# Designing a nanobody against a RelE/ParE family toxin

The target is a bacterial type II toxin-antitoxin system toxin of the RelE/ParE family.

Target sequence: MAYSVRIKRSAVKALGRIPKHDRVRIVDAIDGLAEHPHAGSSLKGGLRGLRRLRVGVYRVVYEVQDAALVILVVRVAHRGTVYRY

Starting nanobody (VHH), numbered sequentially along the chain: QLQLVESGGGLVQAGGSLRLSCTASGFAIIMGWFRQGPGKEREFVASIKTNRGTTNYADSVKGRFTISRDNAKNTLYLQMNSLKSEDTAVYYCAASNSWYRGGVITPSSFDYWGKGTRVTVSS

Computed backbone of the complex, before any changes:
Amino acid sequence: MAYSVRIKRSAVKALGRIPKHDRVRIVDAIDGLAEHPHAGSSLKGGLRGLRRLRVGVYRVVYEVQDAALVILVVRVAHRGTVYRY
Amino acid sequence: QLQLVESGGGLVQAGGSLRLSCTASGFAIIMGWFRQGPGKEREFVASIKTNRGTTNYADSVKGRFTISRDNAKNTLYLQMNSLKSEDTAVYYCAASNSWYRGGVITPSSFDYWGKGTRVTVSS
């Protein structure tokens, strides 16, 4: 049915540093993953098993845990830094 | 390592009002209030999603309690009106990195907790 959303603490802290108007759009996009878990693109290589959702200049990296019905957001960052942290 | 500090508890007569405050040391997606009465389990009171201000209330407090947040001060409030003796409890501020669509809000849904502030409602 619907997925629950869980956000890793490091990603929550990153959201807190993002200007409010961008943060609102990012959190809305994350919330939408509960209805559309595969909306983001699959990632490859060392990030295999994760997905990426684009929100303006920001990227949301997340995992879909189908057995548990959980969306785990592991990272939120600017497109230029998302893979460095 | 989010720190939450409650204040504003005290003794108040039935029918009275009280406002609780909670100062957070950092950003949280969802903040809320729980309470624990004598000999009872900790129960949900109210929550707020910090980005849009969406609120949720336990049925027992709807229409009497109002949760709100001051984004500039990173402070959560609970305005409690029309207080009843049944509202006597230790009130806890809590924060969560997750939320459930349509699910029951329980203490296990929250990751961070304050030490609590006591509210006593006398007859």
């Amino acid at each position: 049915m619907a997925y629950s959303v869980r956000i890793k603490r490091s990603a929550v802290k990153a959201l807190g540093r993002i200007p409010k108007h961008d943060r609102v759009r990012i959190v809305d996009a994350i919330d939408g993953l509960a209805e559309h878990p595969h909306a983001g693109s699959s990632l490859k290589g060392g990030l295999r098993g994760l997905r990426r959702l684009r929100v303006g200049v920001y990227r949301v990296v997340y995992e879909v845990q189908d057995a548990a019905l959980v969306i785990l957001v592991v990272r939120v960052a600017h497109r230029g830094t998302v893979y460095r942290y | 390592q989010l720190q939450l500090v409650e204040s504003g508890g005290g003794l108040v007569q039935a029918g009275g009002s009280l406002r609780l405050s909670c100062t957070a040391s950092g950003f949280a997606i969802i903040m809320g209030w729980f309470r624990q009465g004598p000999g009872k389990e900790r129960e949900f009171v109210a929550s707020i999603k910090t980005n849009r201000g969406t609120t949720n209330y336990a049925d027992s407090v709807k229409g009497r309690f109002t949760i709100s947040r001051d984004n500039a001060k990173n402070t959560l409030y609970l305005q409690m009106n029309s207080l009843k003796s049944e509202d006597t409890a230790v009130y806890y501020c809590a924060a969560s990195n997750s939320w459930y669509r349509g699910g029951v809000i329980t203490p296990s849904s929250f990751d961070y907790w304050g030490k609590g502030t006591r509210v006593t409602v006398s007859s």

All structures and changes in binding described here are computed predictions rather than measurements.

## The loops facing the target's strand and acidic patch

The first variant changes K to S at position 49, R to G at position 52 and N to L at position 97. The prediction places it far below the starting design, which remains the current lead. In that design, binder K49 and R52 form salt bridges with target D31 and D28, respectively, while N97 pairs its backbone with target I7 and rests against V12. The variant has no reliable modelled pose, and the loss cannot be assigned to any one mutation.

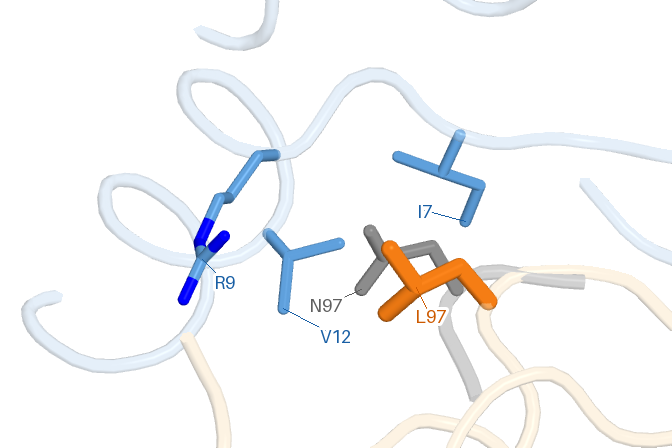
N to L at position 97 beside target I7, R9 and V12, with the old side chain gray, the new one orange and target residues blue. Dashes in these pictures mark polar contacts in a single prediction; some don't hold up in repeat predictions, and the text doesn't count them.

The next variant combines W to V at position 99, Y to R at position 100 and R to K at position 101. Its predicted interaction gains strength over the current lead, and all three mutations are carried forward. Binder V99 keeps the backbone hydrogen bond to target V5 and the packing against V5, I7 and D31, but lacks tryptophan's hydrogen bond to D31. Where binder Y100 touched target S4, R100 bonds to the V5 backbone, lies against V5 and A34, and forms salt bridges with D31 and E35.

Those bridges previously belonged to binder R101, whose replacement makes no lasting contact. Binder K49 also lets go of target D31, and binder S98 of target R6. Arginine may reach the acidic patch more favorably from position 100, although no mutation is isolated here.

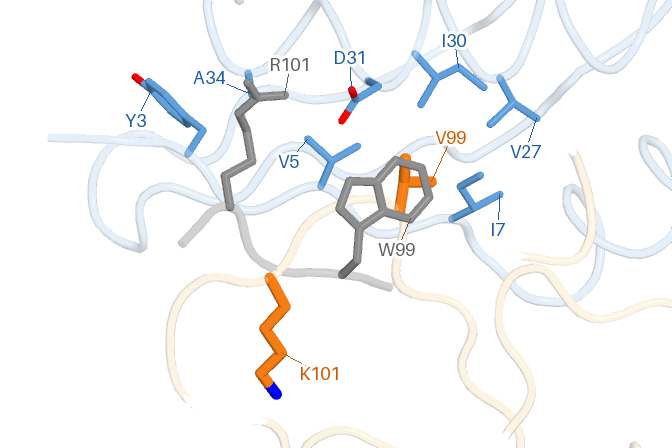
W to V at position 99 and R to K at position 101, with target V5, I7, D31 and A34.

## Positions near the target's helices

With T to W at position 50, the design is predicted to underperform the current lead by a wide margin. Binder T50 has no steady contact with the target, and the variant cannot be placed with confidence, so contacts do not explain the result. The bulky indole may crowd its own loop.

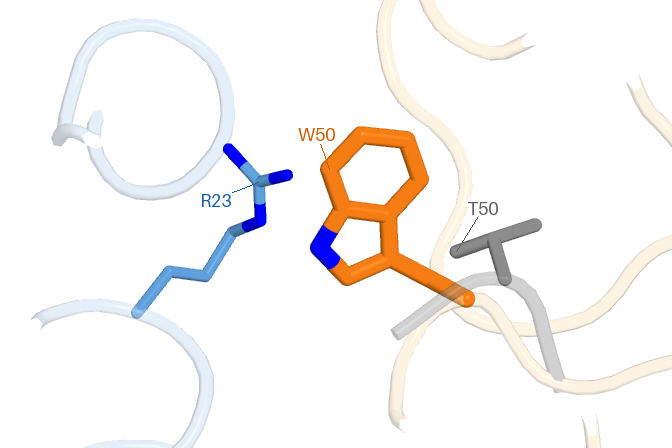
T to W at position 50, laid onto the earlier design's pose near target R23.

Another variant changes F to L at position 27, N to G at position 51 and D to I at position 111. Against the current lead, it loses heavily on predicted affinity. In the lead, binder F27 lies against target V12, G16 and R23 and makes a backbone hydrogen bond to R9. Binder N51 touches target V24 and V27, and binder D111 pairs with target R6. Packing and charge change together, and no dependable pose emerges to show which matters more.

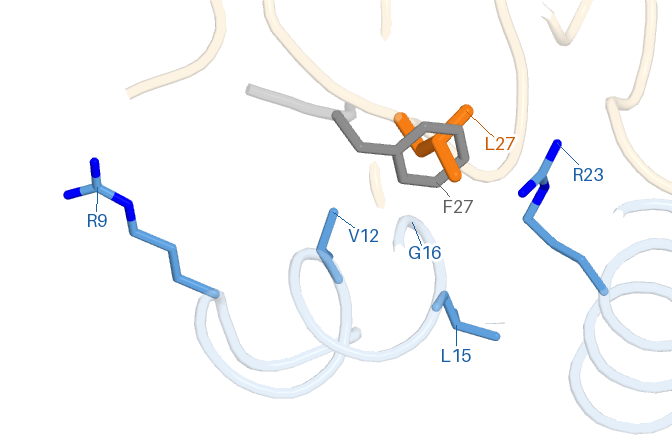
F to L at position 27 among target R9, V12, L15, G16 and R23.

With only N to M at position 51, the complex is expected to bind far less tightly than that of the current lead. Methionine might seem suited to target V24 and V27, the nonpolar neighbors of binder N51, yet the model finds no convincing way to seat the variant. The site may lack room for so long a side chain.

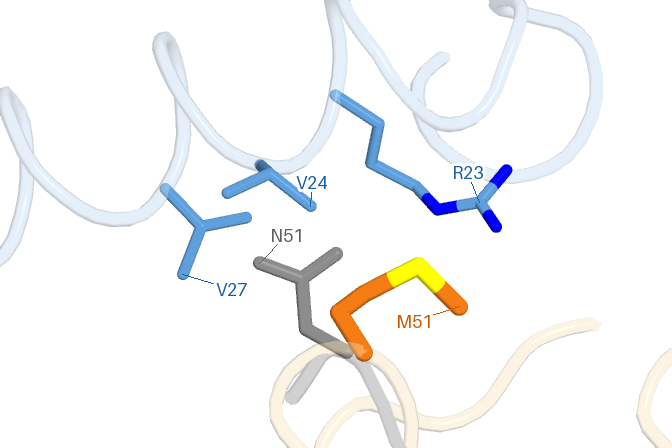
N to M at position 51, laid onto the earlier design's pose beside target R23, V24 and V27.

## The strand edge and the surface around target V12

For N to E at position 97, computed affinity comes out behind the current lead. The backbone hydrogen bond to target I7 survives, but the side chain shifts from target V12 to R9, without forming a salt bridge. A short, neutral amide appears to fit here better than a longer, charged group.

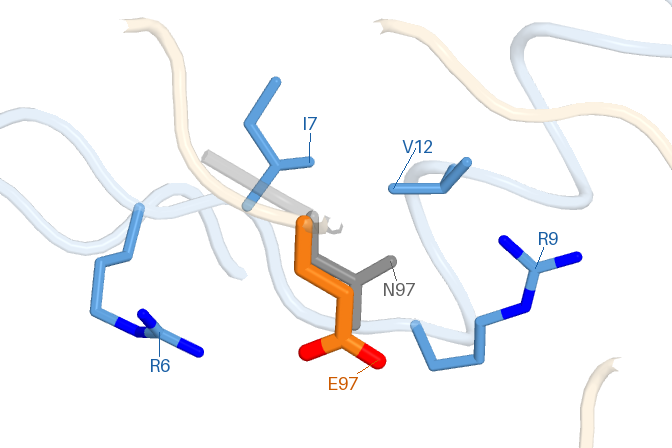
N to E at position 97, with target R6, I7, R9 and V12.

Now consider N to I at position 97, R to Y at position 100 and D to E at position 111. The calculation puts this variant far below the current lead. Binder positions 97 and 100 both pair with the target's strand in the lead. Tyrosine cannot reproduce arginine's salt bridges to target D31 and E35, and glutamate lengthens the side chain that meets target R6. Without a trustworthy pose, any of these changes could be responsible.

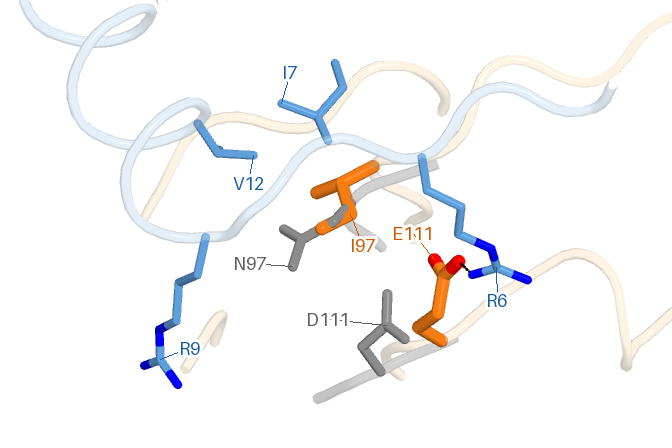
N to I at position 97 and D to E at position 111, near target R6, I7, R9 and V12.

With F to E at position 27, the modelled interaction loses a great deal of strength against the current lead. No clear bound arrangement is found. The binder's phenyl ring had covered target V12, G16 and R23, and a carboxylate would probably pay a high price for shedding water there, even with target arginines nearby.

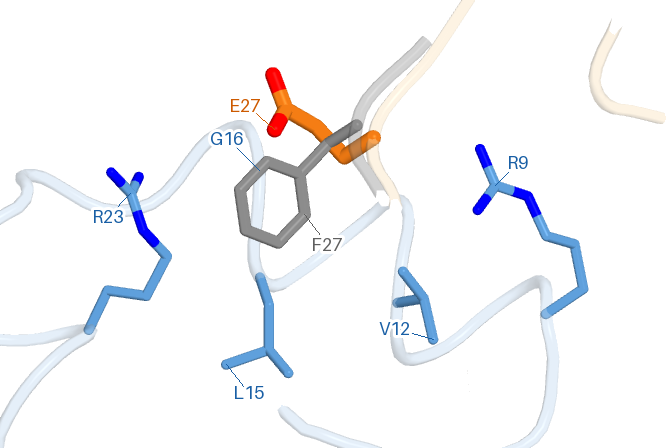
F to E at position 27, laid onto the earlier design's pose among target R9, V12, G16 and R23.

The variant with R to P at position 100 is predicted to underperform the current lead. Proline has neither a backbone NH nor a positive charge, which fits the loss of the hydrogen bond to target V5 and the bridges to D31 and E35. Binder V99 also slips off target I7, and a new contact between binder K101 and target A2 apparently does not compensate.

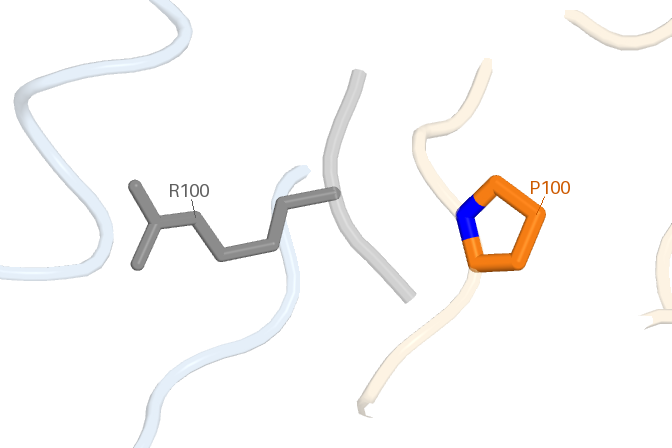
R to P at position 100, with the old binder laid onto the new pose and no target residue close enough to draw.

The following variant joins T to W at position 50, N to F at position 97 and V to W at position 99. It loses to the current lead by a large margin in predicted affinity. Large aromatic rings replace binder T50, which has no steady target contact, and N97 and V99, which line the target's strand. The resulting pose is too uncertain to interpret, although the mutation at position 50 was already very damaging alone.

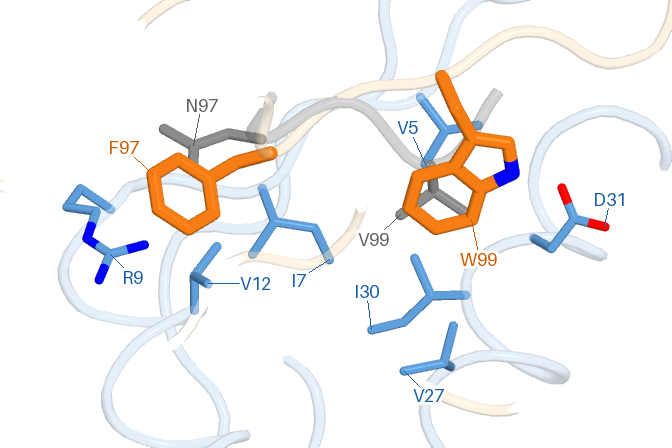
V to W at position 99 and N to F at position 97, laid onto the earlier design's pose near target V5, I7, V12 and D31.

With V to W at position 99 by itself, the complex is predicted to bind more tightly, and this variant becomes the current lead. Binder W99 keeps valine's contacts, reaches target I30 and restores the hydrogen bond to D31. An indole offers both a broad nonpolar face and an NH donor, which likely suits a hydrophobic site bordered by an acid. The earlier gain with valine therefore probably came from its companion mutations.

Elsewhere, binder K49, S98 and R100 pick up contacts with target D31, R6 and S4, respectively. Binder N51 leaves target V24, and binder D111 loses its bridge to target R6.

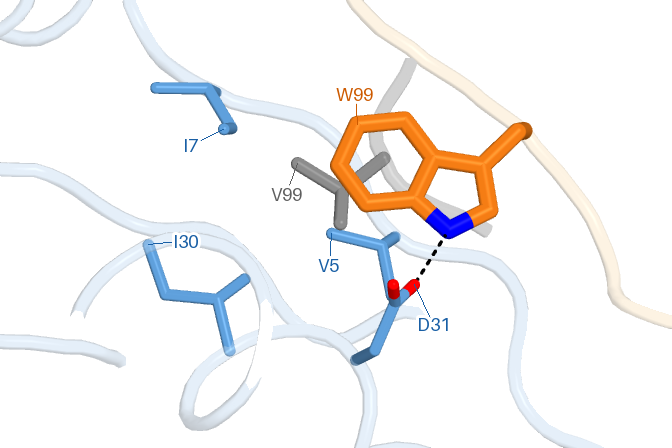
V to W at position 99, with the old binder laid onto the new pose beside target V5, I7, I30 and D31.

## The helical face and its borders

For K to S at position 101, predicted affinity falls behind the current lead. Binder K101 only grazes target E35, and serine merely brushes target A2 and Y3. Binder F27 also loses contact with target L15. Lysine may contribute a general attraction to the acidic patch even without a stable salt bridge.

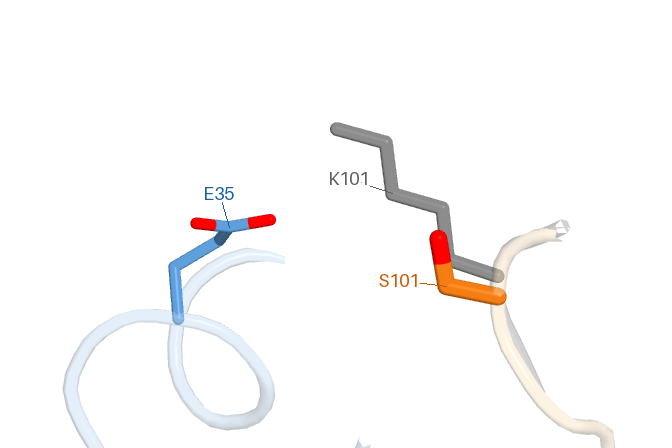
K to S at position 101 near target E35.

Modelling F to R at position 27 places the variant about level with the current lead, so phenylalanine stays. Arginine still lies against target V12 and R23, but gives up L15 and G16 and brings like charge close to R23. Its long aliphatic stem may partly stand in for the ring, as the shorter glutamate apparently cannot. Other contacts shift too: binder K101 replaces K49 at target D31, binder R52 meets target V24, and binder N51 loses a hydrogen bond to target D28.

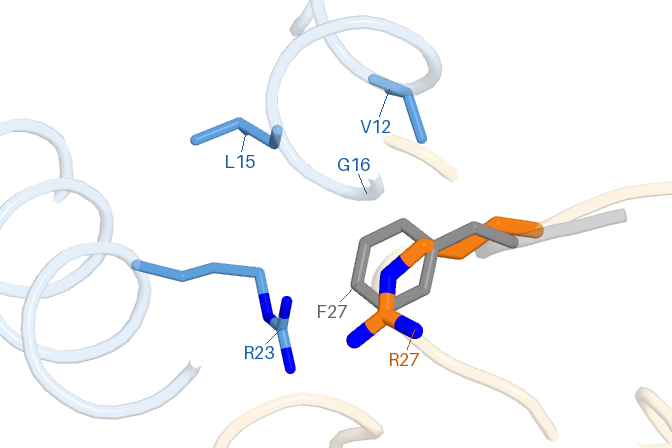
F to R at position 27 among target V12, L15, G16 and R23.

With N to V at position 51, the computed interaction gains strength, and the mutation joins the current lead. Asparagine touched target V27 and hydrogen-bonded to D28, whereas valine settles against target R23 and V24. Given the methionine result, compact shape seems to matter along with nonpolar character. Binder K101 takes over the bridge to target D31 from binder K49, and binder D111 regains target R6.

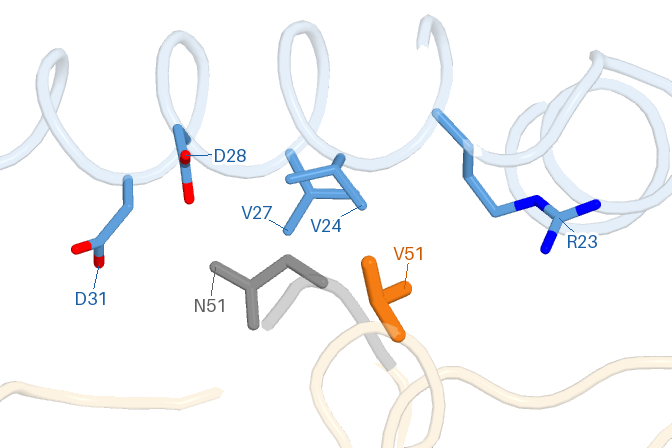
N to V at position 51 beside target R23, V24, V27 and D28.

On its own, N to L at position 97 is predicted to underperform the current lead severely. Binder N97 pairs with the target I7 backbone and touches V12, while the leucine variant has no credible pose. The two side chains are similar in size, so the amide's polarity or its conformational preferences may support this loop. This mutation could also account for the first variant's decline.

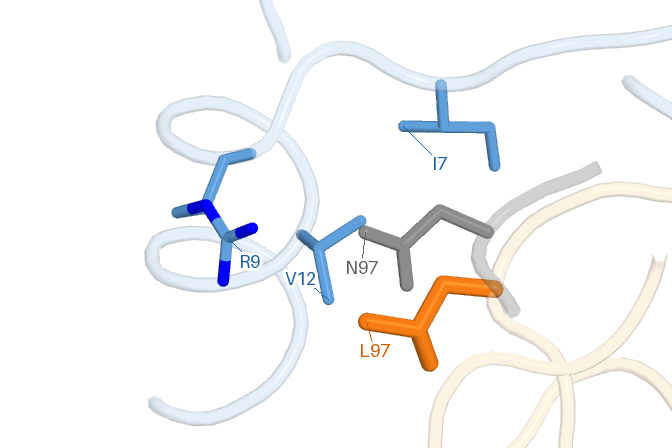
N to L at position 97, with target I7, R9 and V12.

Against the current lead, the variant with I to F at position 29 loses greatly on expected affinity. Isoleucine sits against target I7 and V12; phenylalanine keeps I7 but trades V12 for V27. Binder L2 also comes away from target R9, and binder F27 from target G16 and R23. The larger ring appears to wedge its neighbors off the surface.

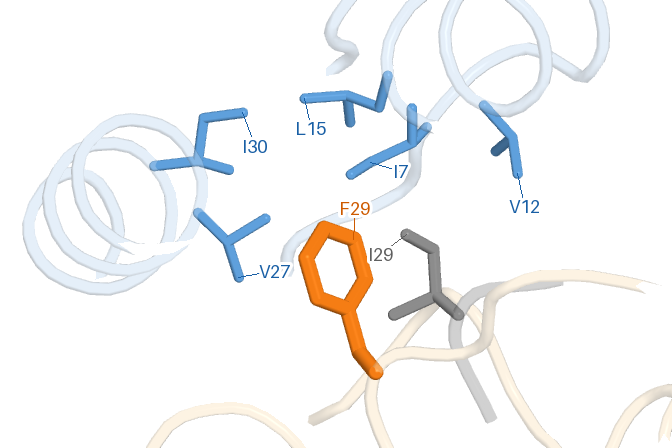
I to F at position 29 among target I7, V12, L15, V27 and I30.

With K to M at position 49, the complex is modelled to bind about as tightly as that of the current lead, and lysine is retained. Neither side chain holds a steady target contact. The bridge that binder K49 made in earlier designs seems dispensable now that binder K101 engages target D31.

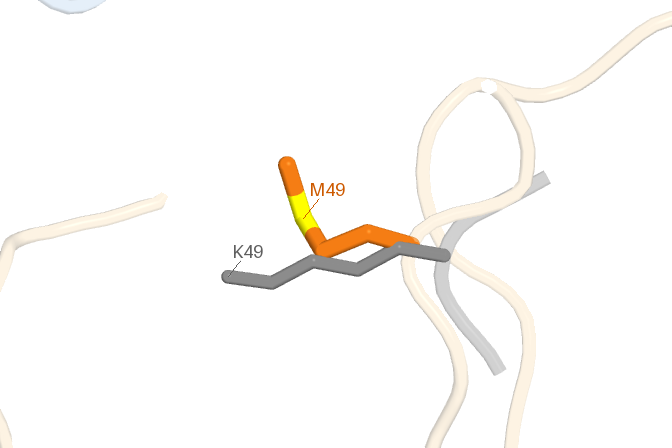
K to M at position 49, with no target residue close enough to draw.

For R to A at position 52, computed affinity comes out behind the current lead, which is kept. Alanine loses the salt bridge to target D28 and makes no contact in its place. Binder K101 gains some packing against target D31, but that seems too little to replace the charge pair.

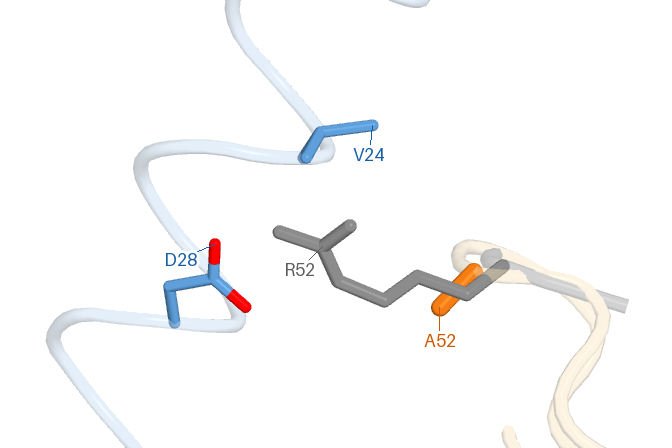
R to A at position 52 near target V24 and D28.

## The whole interface

The best design differs from the start by N to V at position 51, Y to R at position 100 and R to K at position 101, with tryptophan restored at position 99. It is predicted to bind far better than the starting nanobody, and its interface is modelled with moderate confidence.

Final sequence: QLQLVESGGGLVQAGGSLRLSCTASGFAIIMGWFRQGPGKEREFVASIKTVRGTTNYADSVKGRFTISRDNAKNTLYLQMNSLKSEDTAVYYCAASNSWRKGGVITPSSFDYWGKGTRVTVSS

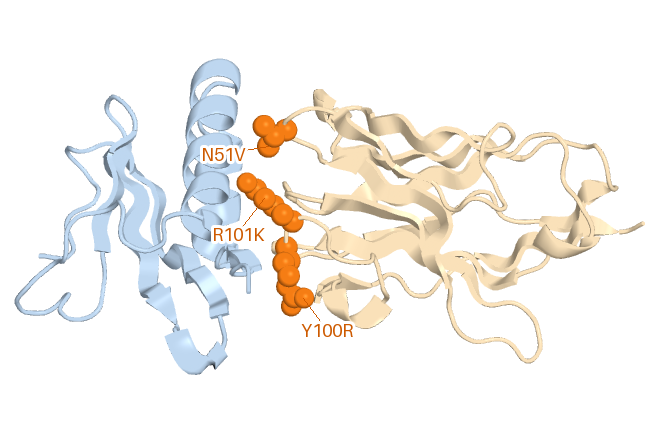
The final complex, with the target pale blue, the binder pale orange and side chains that differ from the start as orange spheres.

The predictions favor a binder that pairs its backbone with the target's strand, through N97 at target I7 and W99 at target V5. Position 97 does best with asparagine. Position 99 prefers tryptophan, which covers target V5, I7 and I30 while hydrogen-bonding to D31.

Along the helices, they favor closely fitted packing: isoleucine at binder position 29 against target I7 and V12, and a compact valine at position 51 against target R23 and V24. Binder position 27 takes phenylalanine over target V12, L15, G16 and R23, with arginine tolerated.

They also favor complementary charge, with binder R52 facing target D28, binder K101 facing target D31 and E35, and binder D111, never mutated alone, facing target R6. Arginine is retained at binder position 100, although it ends up touching only target S4.

The binder changes to avoid, according to these predictions, are added bulk at positions 29 and 50, methionine at 51, glutamate at 27, leucine or glutamate at 97, proline at 100, and removal of the positive charge at 52 or 101.